The target is a carrier domain-containing protein from a Lachnospiraceae bacterium, possibly just one domain of it: MGEYNNMAQYTRDEIKEKTLKIIHNCVPELDGVEITESSVVNTDMGMDSMNFILVICKIEAEFDIKIPNRQWNRLRTFGQLVDAIEKYSKK

The starting design is a 66-residue minibinder: PFSVFEVIEYIRSAVRRYKKEGKYNEETKKEIKREAIEYFRRKNKNPSEEQIEAFMRVVDRILDDD

Predicted starting complex, target first:
């Protein structure tokens, strides 16, 4: 009896919703700010580098993934962050 | 303005240097970690426990990743 729910468990929209929840928990200054896929979320717009690293660590725990730290500085927009979560969730 | 990514790149550079010199061991890991923690404390007067733990986990991850 297998626990086979990998591909159907997290759609892109579900990843976005979970990730936005993490961002708002870590950075209350972003409450009420519209965050779209093109929104810059690393070290910008009220999110300092400490909070961004906290967000990535919580994402890794939430999705049980490991995003290589060399790629963290390339994750500038919310869409790029979601793309990385999708990529590393499939391996 | 200060970026934690600059500290991360400094740590990675230090790790590469010590590995190239054949001196990357538990003592030098502790020294790099001590320097990183000291810098963190100078830049952050009242960090949250979560921020401290996240920073420490990133440092340990870099020291063990290479």
């Amino acid at each position: 009896m297998g626990e086979y729910n990998n591909m159907a468990q997290y759609t892109r929209d579900e990843i976005k919703e979970k990730t936005l929840k993490i961002i708002h928990n870590c950075v209350p200054e972003l409450d009420g700010v519209e965050i779209t896929e093109s929104s810059v979320v690393n070290t910008d717009m009220g999110m300092d580098s400490m909070n961004f690293i906290l967000v990535i660590c919580k994402i890794e725990a939430e999705f049980d993934i490991k995003i290589p730290n060399r790629q963290w500085n390339r994750l500038r927009t919310f869409g790029q962050l979601v793309d990385a979560i999708e990529k590393y969730s499939k391996k | 303005p200060f970026s934690v990514f600059e500290v991360i790149e400094y740590i990675r550079s230090a790790v590469r240097r010590y590995k190239k010199e054949g001196k990357y061991n538990e003592e030098t890991k502790k020294e790099i970690k001590r320097e990183a923690i000291e810098y963190f404390r100078r830049k952050n007067k009242n960090p949250s426990e979560e921020q401290i733990e996240a920073f420490m986990r990133v440092v340990d991850r870099i020291l063990d990743d290479d």

The site is mostly helical. Target M50, F52, I53, L54 and W72 offer hydrophobic surface, bordered by polar and charged residues including S49, K58, E60, N69 and R70. The binder meets it mainly with helices 1 and 3, while helix 2 reaches target M50. All structures and outcomes here come from computation, and no affinity has been measured.

## Trial 1

The first replacements are F40M/D64E/D65E. F40, in helix 2, rests against target M50, while D64 and D65, near the C terminus, make no steady contact. With these changes, predicted binding improves over the starting design, and the variant becomes the current lead.

M40 keeps the M50 contact, and binder F2 and N44 join it there as V4 lets go. Neither glutamate engages steadily. A flexible methionine may let its neighbours settle around M50, but the three effects cannot be separated.

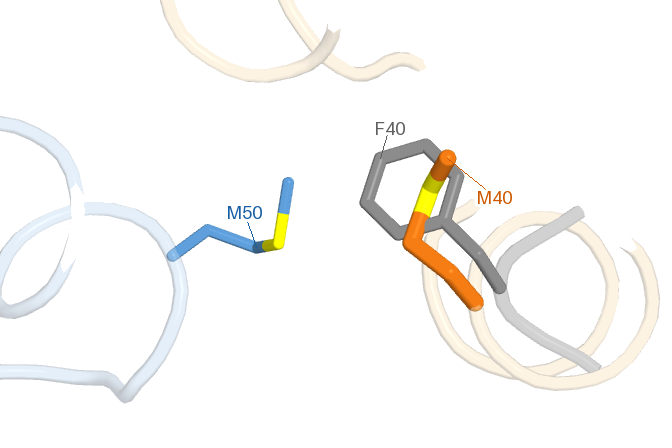
F40M beside target M50, with the old side chain in gray, the new one in orange and target residues in blue. Each close-up shows one of several predicted models, with close polar atoms joined by dashes; the text goes by what most predictions agree on, which may be fewer bonds.

## Trial 2

In F2M/M40Y, the N-terminal F2 starts against target S49 and M50, with a backbone hydrogen bond to S49, and M40 also touches M50. The variant is predicted to bind the target worse than the current lead.

Y40 still reaches M50, but M2 has no steady contact. Losing that N-terminal hold is a plausible cause, though the bulkier tyrosine may contribute.

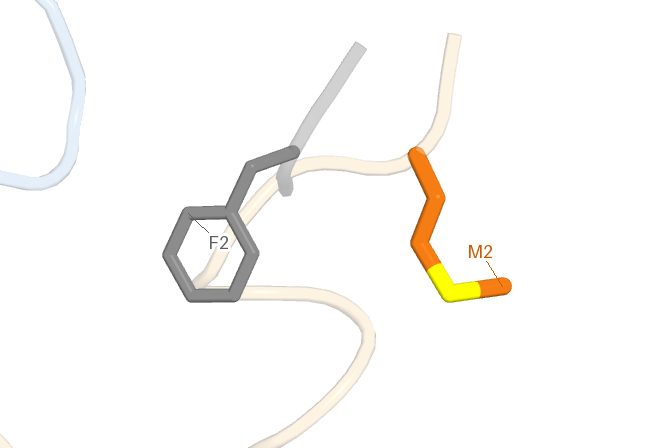
F2M, with the old binder laid onto the new pose and no target residue close enough to draw.

## Trial 3

F55Q changes a helix 3 residue that lies against target M50. The predicted effect on binding is strongly negative.

The model yields no reliable pose, so there are no new contacts to interpret. A polar amide is probably a poor substitute for a large ring on this hydrophobic surface.

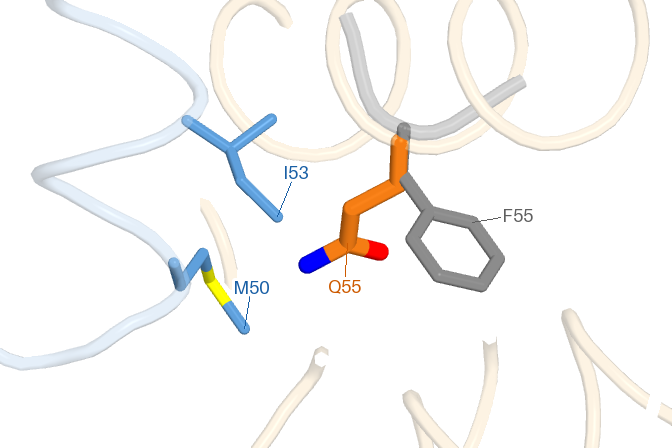
F55Q with target M50 and I53.

## Trial 4

I8F/R57Y alters helices 1 and 3, where I8 only grazes target N69 and R57 only grazes target C57. Following these replacements, the binder is expected to bind more strongly, and both are carried forward.

F8 now meets target I53 and Y57 lies against C57, although F2 loosens from S49 and N44 from M50. The rings seem to turn marginal contacts into useful packing, and either or both could be responsible.

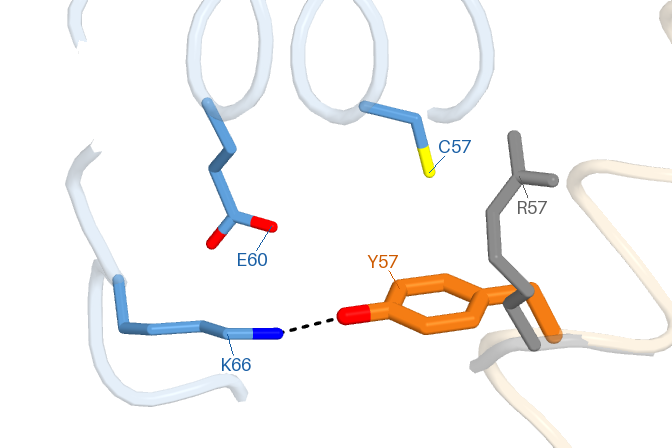
R57Y with target C57, E60 and K66.

## Trial 5

Next comes F2N/A54R. In the current lead, F2 only brushes target S49 and M50, while A54 in helix 3 sits against target L54 and C57. The model suggests this variant binds far less avidly.

N2 skims S49, R54 keeps only C57, and the neighbouring F55 loses M50. Arginine may be too large for the alanine's space, holding helix 3 away, though F2N could share the blame.

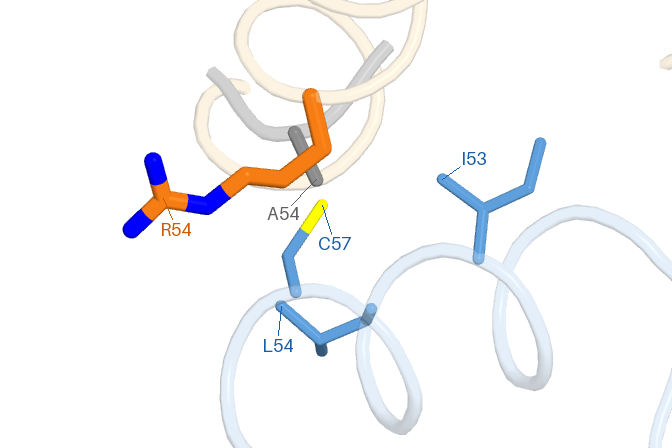
A54R with target I53, L54 and C57.

## Trial 6

F5T replaces a helix 1 ring that contacts target F52, W72 and N73. Here predicted binding deteriorates versus the current lead.

T5 retains only a light touch on N73. Along the same helix, F8 leaves target I53 and R12 loses its hydrogen bond to target N69. Threonine is probably too short to cover the target's aromatic patch.

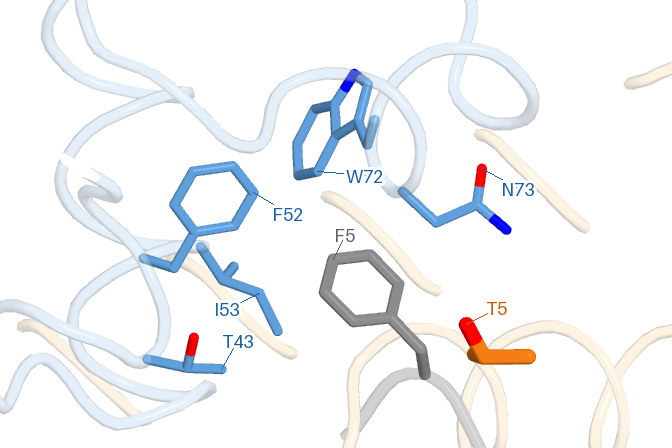
F5T with nearby target residues, including F52, W72 and N73.

## Trial 7

F5R/R61Q pairs that ring position with one in helix 3. F5 contacts target F52, W72 and N73, while R61 forms a salt bridge with target E60 and a hydrogen bond to the backbone of target I67. The variant is predicted to bind much worse.

R5 just reaches N73, Q61 merely brushes target K66 and N69, and Y57 comes off target C57. The likely cost is losing aromatic packing and a charge pair together.

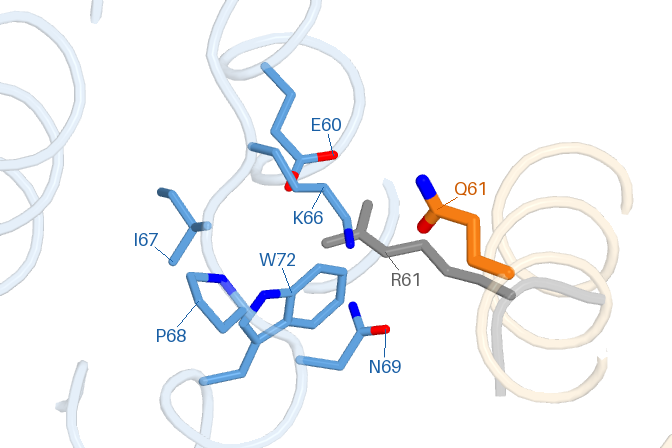
R61Q with nearby target residues, including E60, K66, I67 and N69.

## Trial 8

The replacements are F55M/E65Q. F55 now contacts both target M50 and I53, and E65, in the tail, grazes target N69. The computed effect on binding is sharply negative.

M55 holds M50 but not I53, while Q65 grazes N69 as before. Taken with F55Q, this suggests that position 55 needs the ring's breadth as well as its hydrophobicity, although removing the tail's charge may also matter.

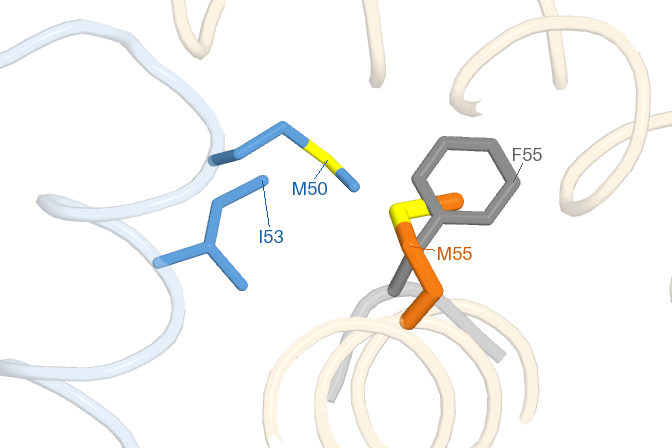
F55M with target M50 and I53.

## Trial 9

Y57W/V58T/I62Y changes helix 3 residues that touch target C57, W72 and N69, respectively. Following these replacements, the binder is modelled as binding far more weakly.

W57 only skims target C57 and E60. T58 still meets W72, and Y62 keeps N69 and adds a hydrogen bond to its backbone. Larger rings may crowd this face, or threonine's hydroxyl may sit poorly against tryptophan, but no single cause is isolated.

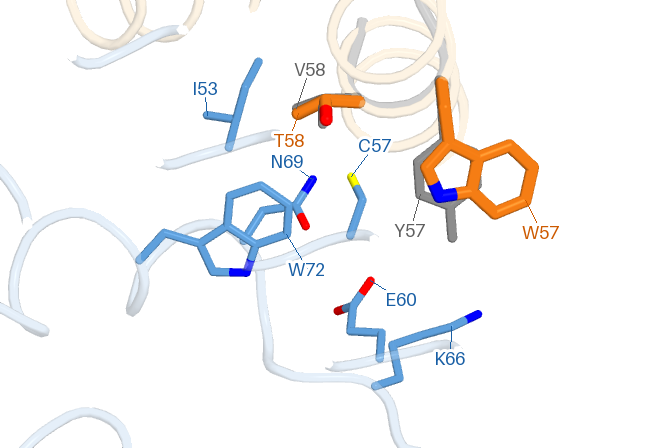
V58T and Y57W with nearby target residues, including I53, C57, E60 and W72.

## Trial 10

In F5E/V15I/N44H, F5 starts against target F52, W72 and N73, V15 in helix 1 has no steady contact, and loop residue N44 brushes target M50. The variant is predicted to bind less avidly than the current lead.

E5 keeps only N73, and I15 stays uninvolved. H44 gains packing against M50 and a hydrogen bond to target D48. Those gains apparently cannot offset uncovering F52 and W72, consistent with the other replacements of F5.

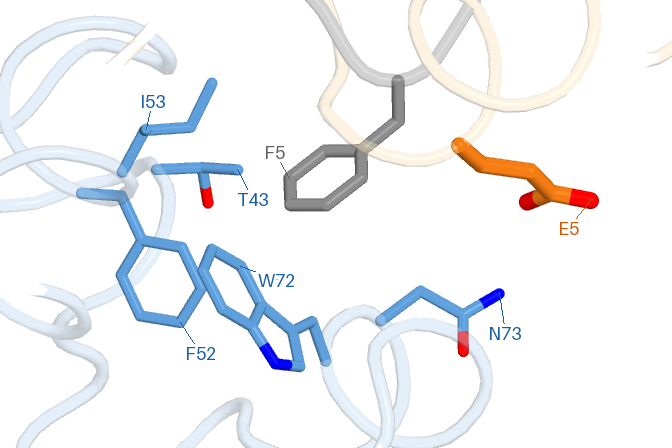
F5E with nearby target residues, including F52, W72 and N73.

## Trial 11

P47A changes a loop residue ahead of helix 3 that has no steady target contact. Predicted binding improves, and this becomes the current lead.

A47 makes only glancing contact with target M50, too little to explain the result. Removing proline's backbone constraint might let the loop settle differently.

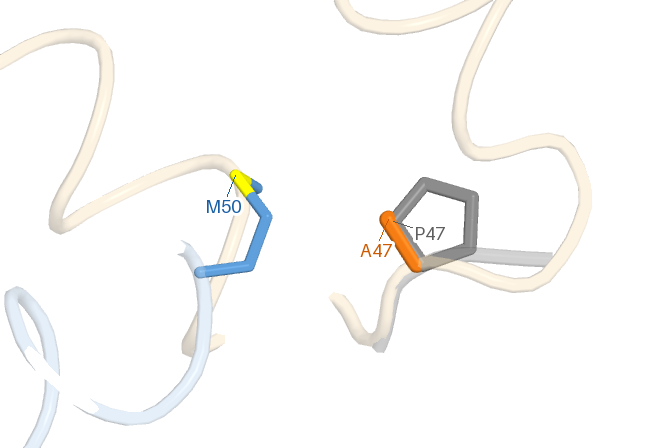
P47A with target M50.

## Trial 12

In F55G/E65D, F55 starts against target M50 and I53, and E65 now forms a salt bridge with target R70. The variant is expected to bind much worse.

G55 scarcely reaches I53, D65 has no steady contact, and F2 loses M50. Glycine probably leaves a cavity and may weaken the helix, while aspartate may be too short to reach R70.

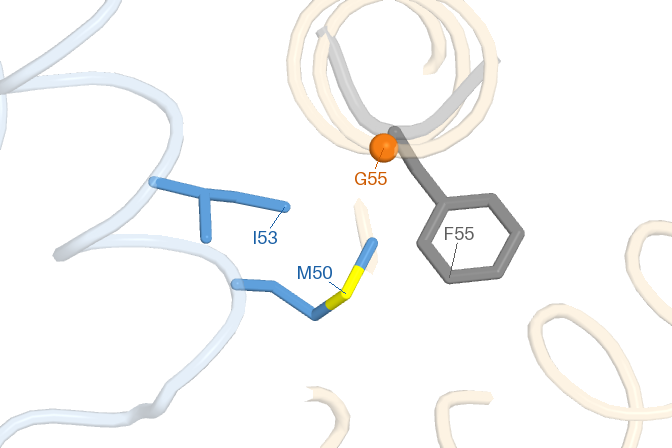
F55G with target M50 and I53.

## Trial 13

E50T/R61S changes two charged residues in helix 3. E50 lies against target L54 and pairs with target K58, while R61 bonds to target E60 and the I67 backbone. The predicted effect on binding is strongly negative.

T50 only grazes L54, S61 hydrogen-bonds to target N69 instead, and Y57 loses target C57. Without the salt bridges at either end of its contact face, helix 3 is probably less securely placed.

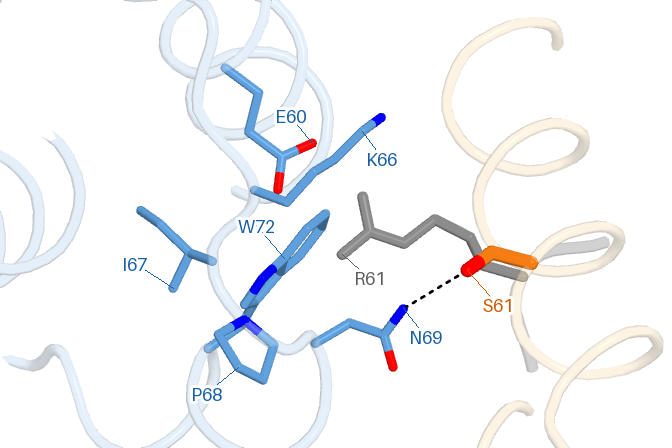
R61S with nearby target residues, including E60, I67 and N69.

## Trial 14

I62V shortens a helix 3 side chain that touches target N69. Following this replacement, the binder is predicted to bind more strongly, and V62 is kept.

V62 still meets N69, but helix 1 rearranges its contacts. F2 regains its packing and backbone hydrogen bond at target S49, and F8 moves from target I53 to W72, while V4 loses M50 and R12 its bond to N69. The smaller side chain may allow a better overall fit.

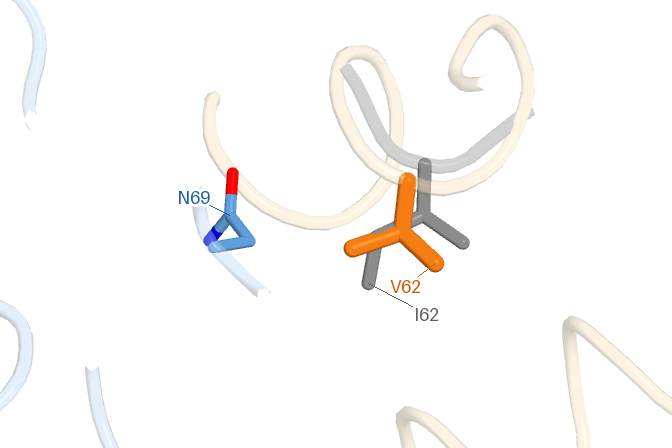
I62V with target N69.

## Trial 15

V4A/F8L trims two helix 1 residues. V4 contacts target S49 and I53, with a backbone hydrogen bond to S49, and F8 rests on target W72. The model suggests less avid binding than for the current lead.

A4 keeps its S49 contacts but loses I53, L8 only brushes target I53 and N69, and F2 comes away from S49. Both smaller side chains seem to leave hydrophobic surface uncovered, though their shares are unclear.

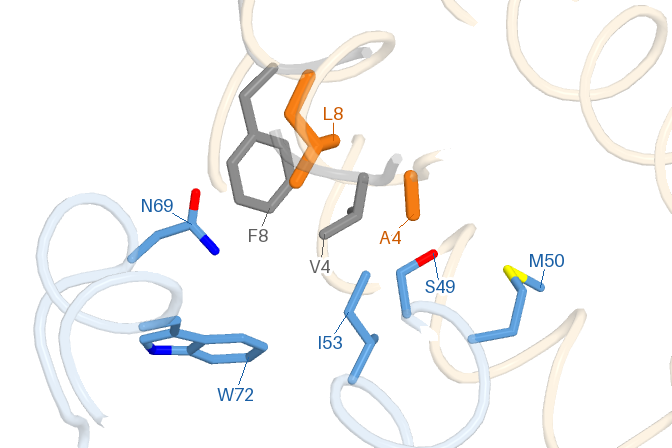
V4A and F8L with nearby target residues, including S49, I53 and W72.

## Trial 16

R61L replaces the arginine that pairs with target E60 and hydrogen-bonds to target N69 and the I67 backbone. Predicted binding deteriorates versus the current lead.

L61 has no steady contact, and helix 1 largely reverts to its contacts from before I62V. Leucine offers neither charge nor a side-chain hydrogen bond donor. Glutamine and serine also lost the E60 pairing, so arginine's charge and reach both appear useful.

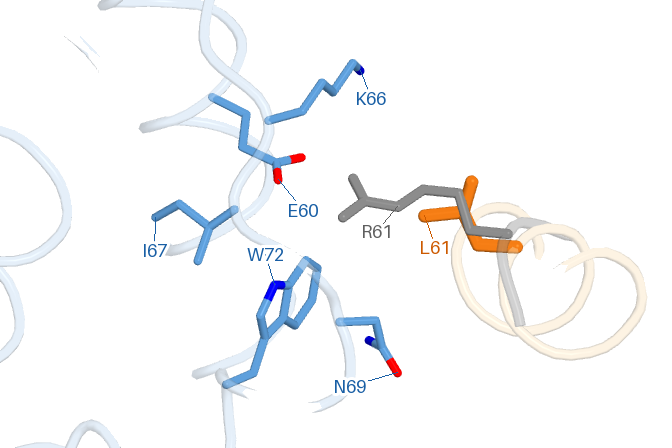
R61L with nearby target residues, including E60, I67 and N69.

## What the target wants

The best design comes from trial 14 and carries I8F/F40M/P47A/R57Y/I62V/D64E/D65E. It has a confidently modelled interface and is predicted to bind far better than the start.

Its sequence is: PFSVFEVFEYIRSAVRRYKKEGKYNEETKKEIKREAIEYMRRKNKNASEEQIEAFMYVVDRVLEED

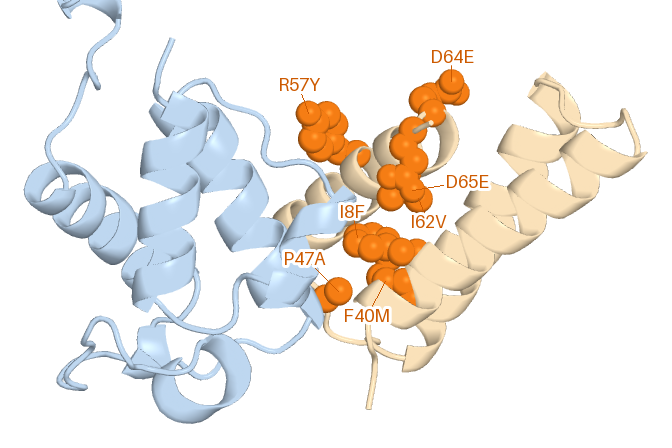
The final complex, with the target in pale blue, the binder in pale orange and side chains that differ from the start as orange spheres.

The predictions favor a hydrophobic centre built on binder F55, against target M50, and F5, against target W72 and N73. Every variant lacking either ring fares worse, and single replacements implicate both. Combined changes give softer support to binder F2 and V4 near target S49, F8 and V58 at W72, M40 at M50, and Y57 with a small A54 at C57. Single replacements favor valine over isoleucine at binder position 62 and alanine over proline at 47.

Around that centre, the predictions favor long, complementary charges. The clearest is binder R61 opposite target E60, with less direct evidence for binder E50 opposite K58 and E65 opposite R70. They argue against shortening or neutralizing those side chains, putting small or polar residues at 5 and 55, and, more tentatively, adding bulk at 54 or 62. In these models, a new hydrogen bond at the edge does not make up for lost packing in the centre.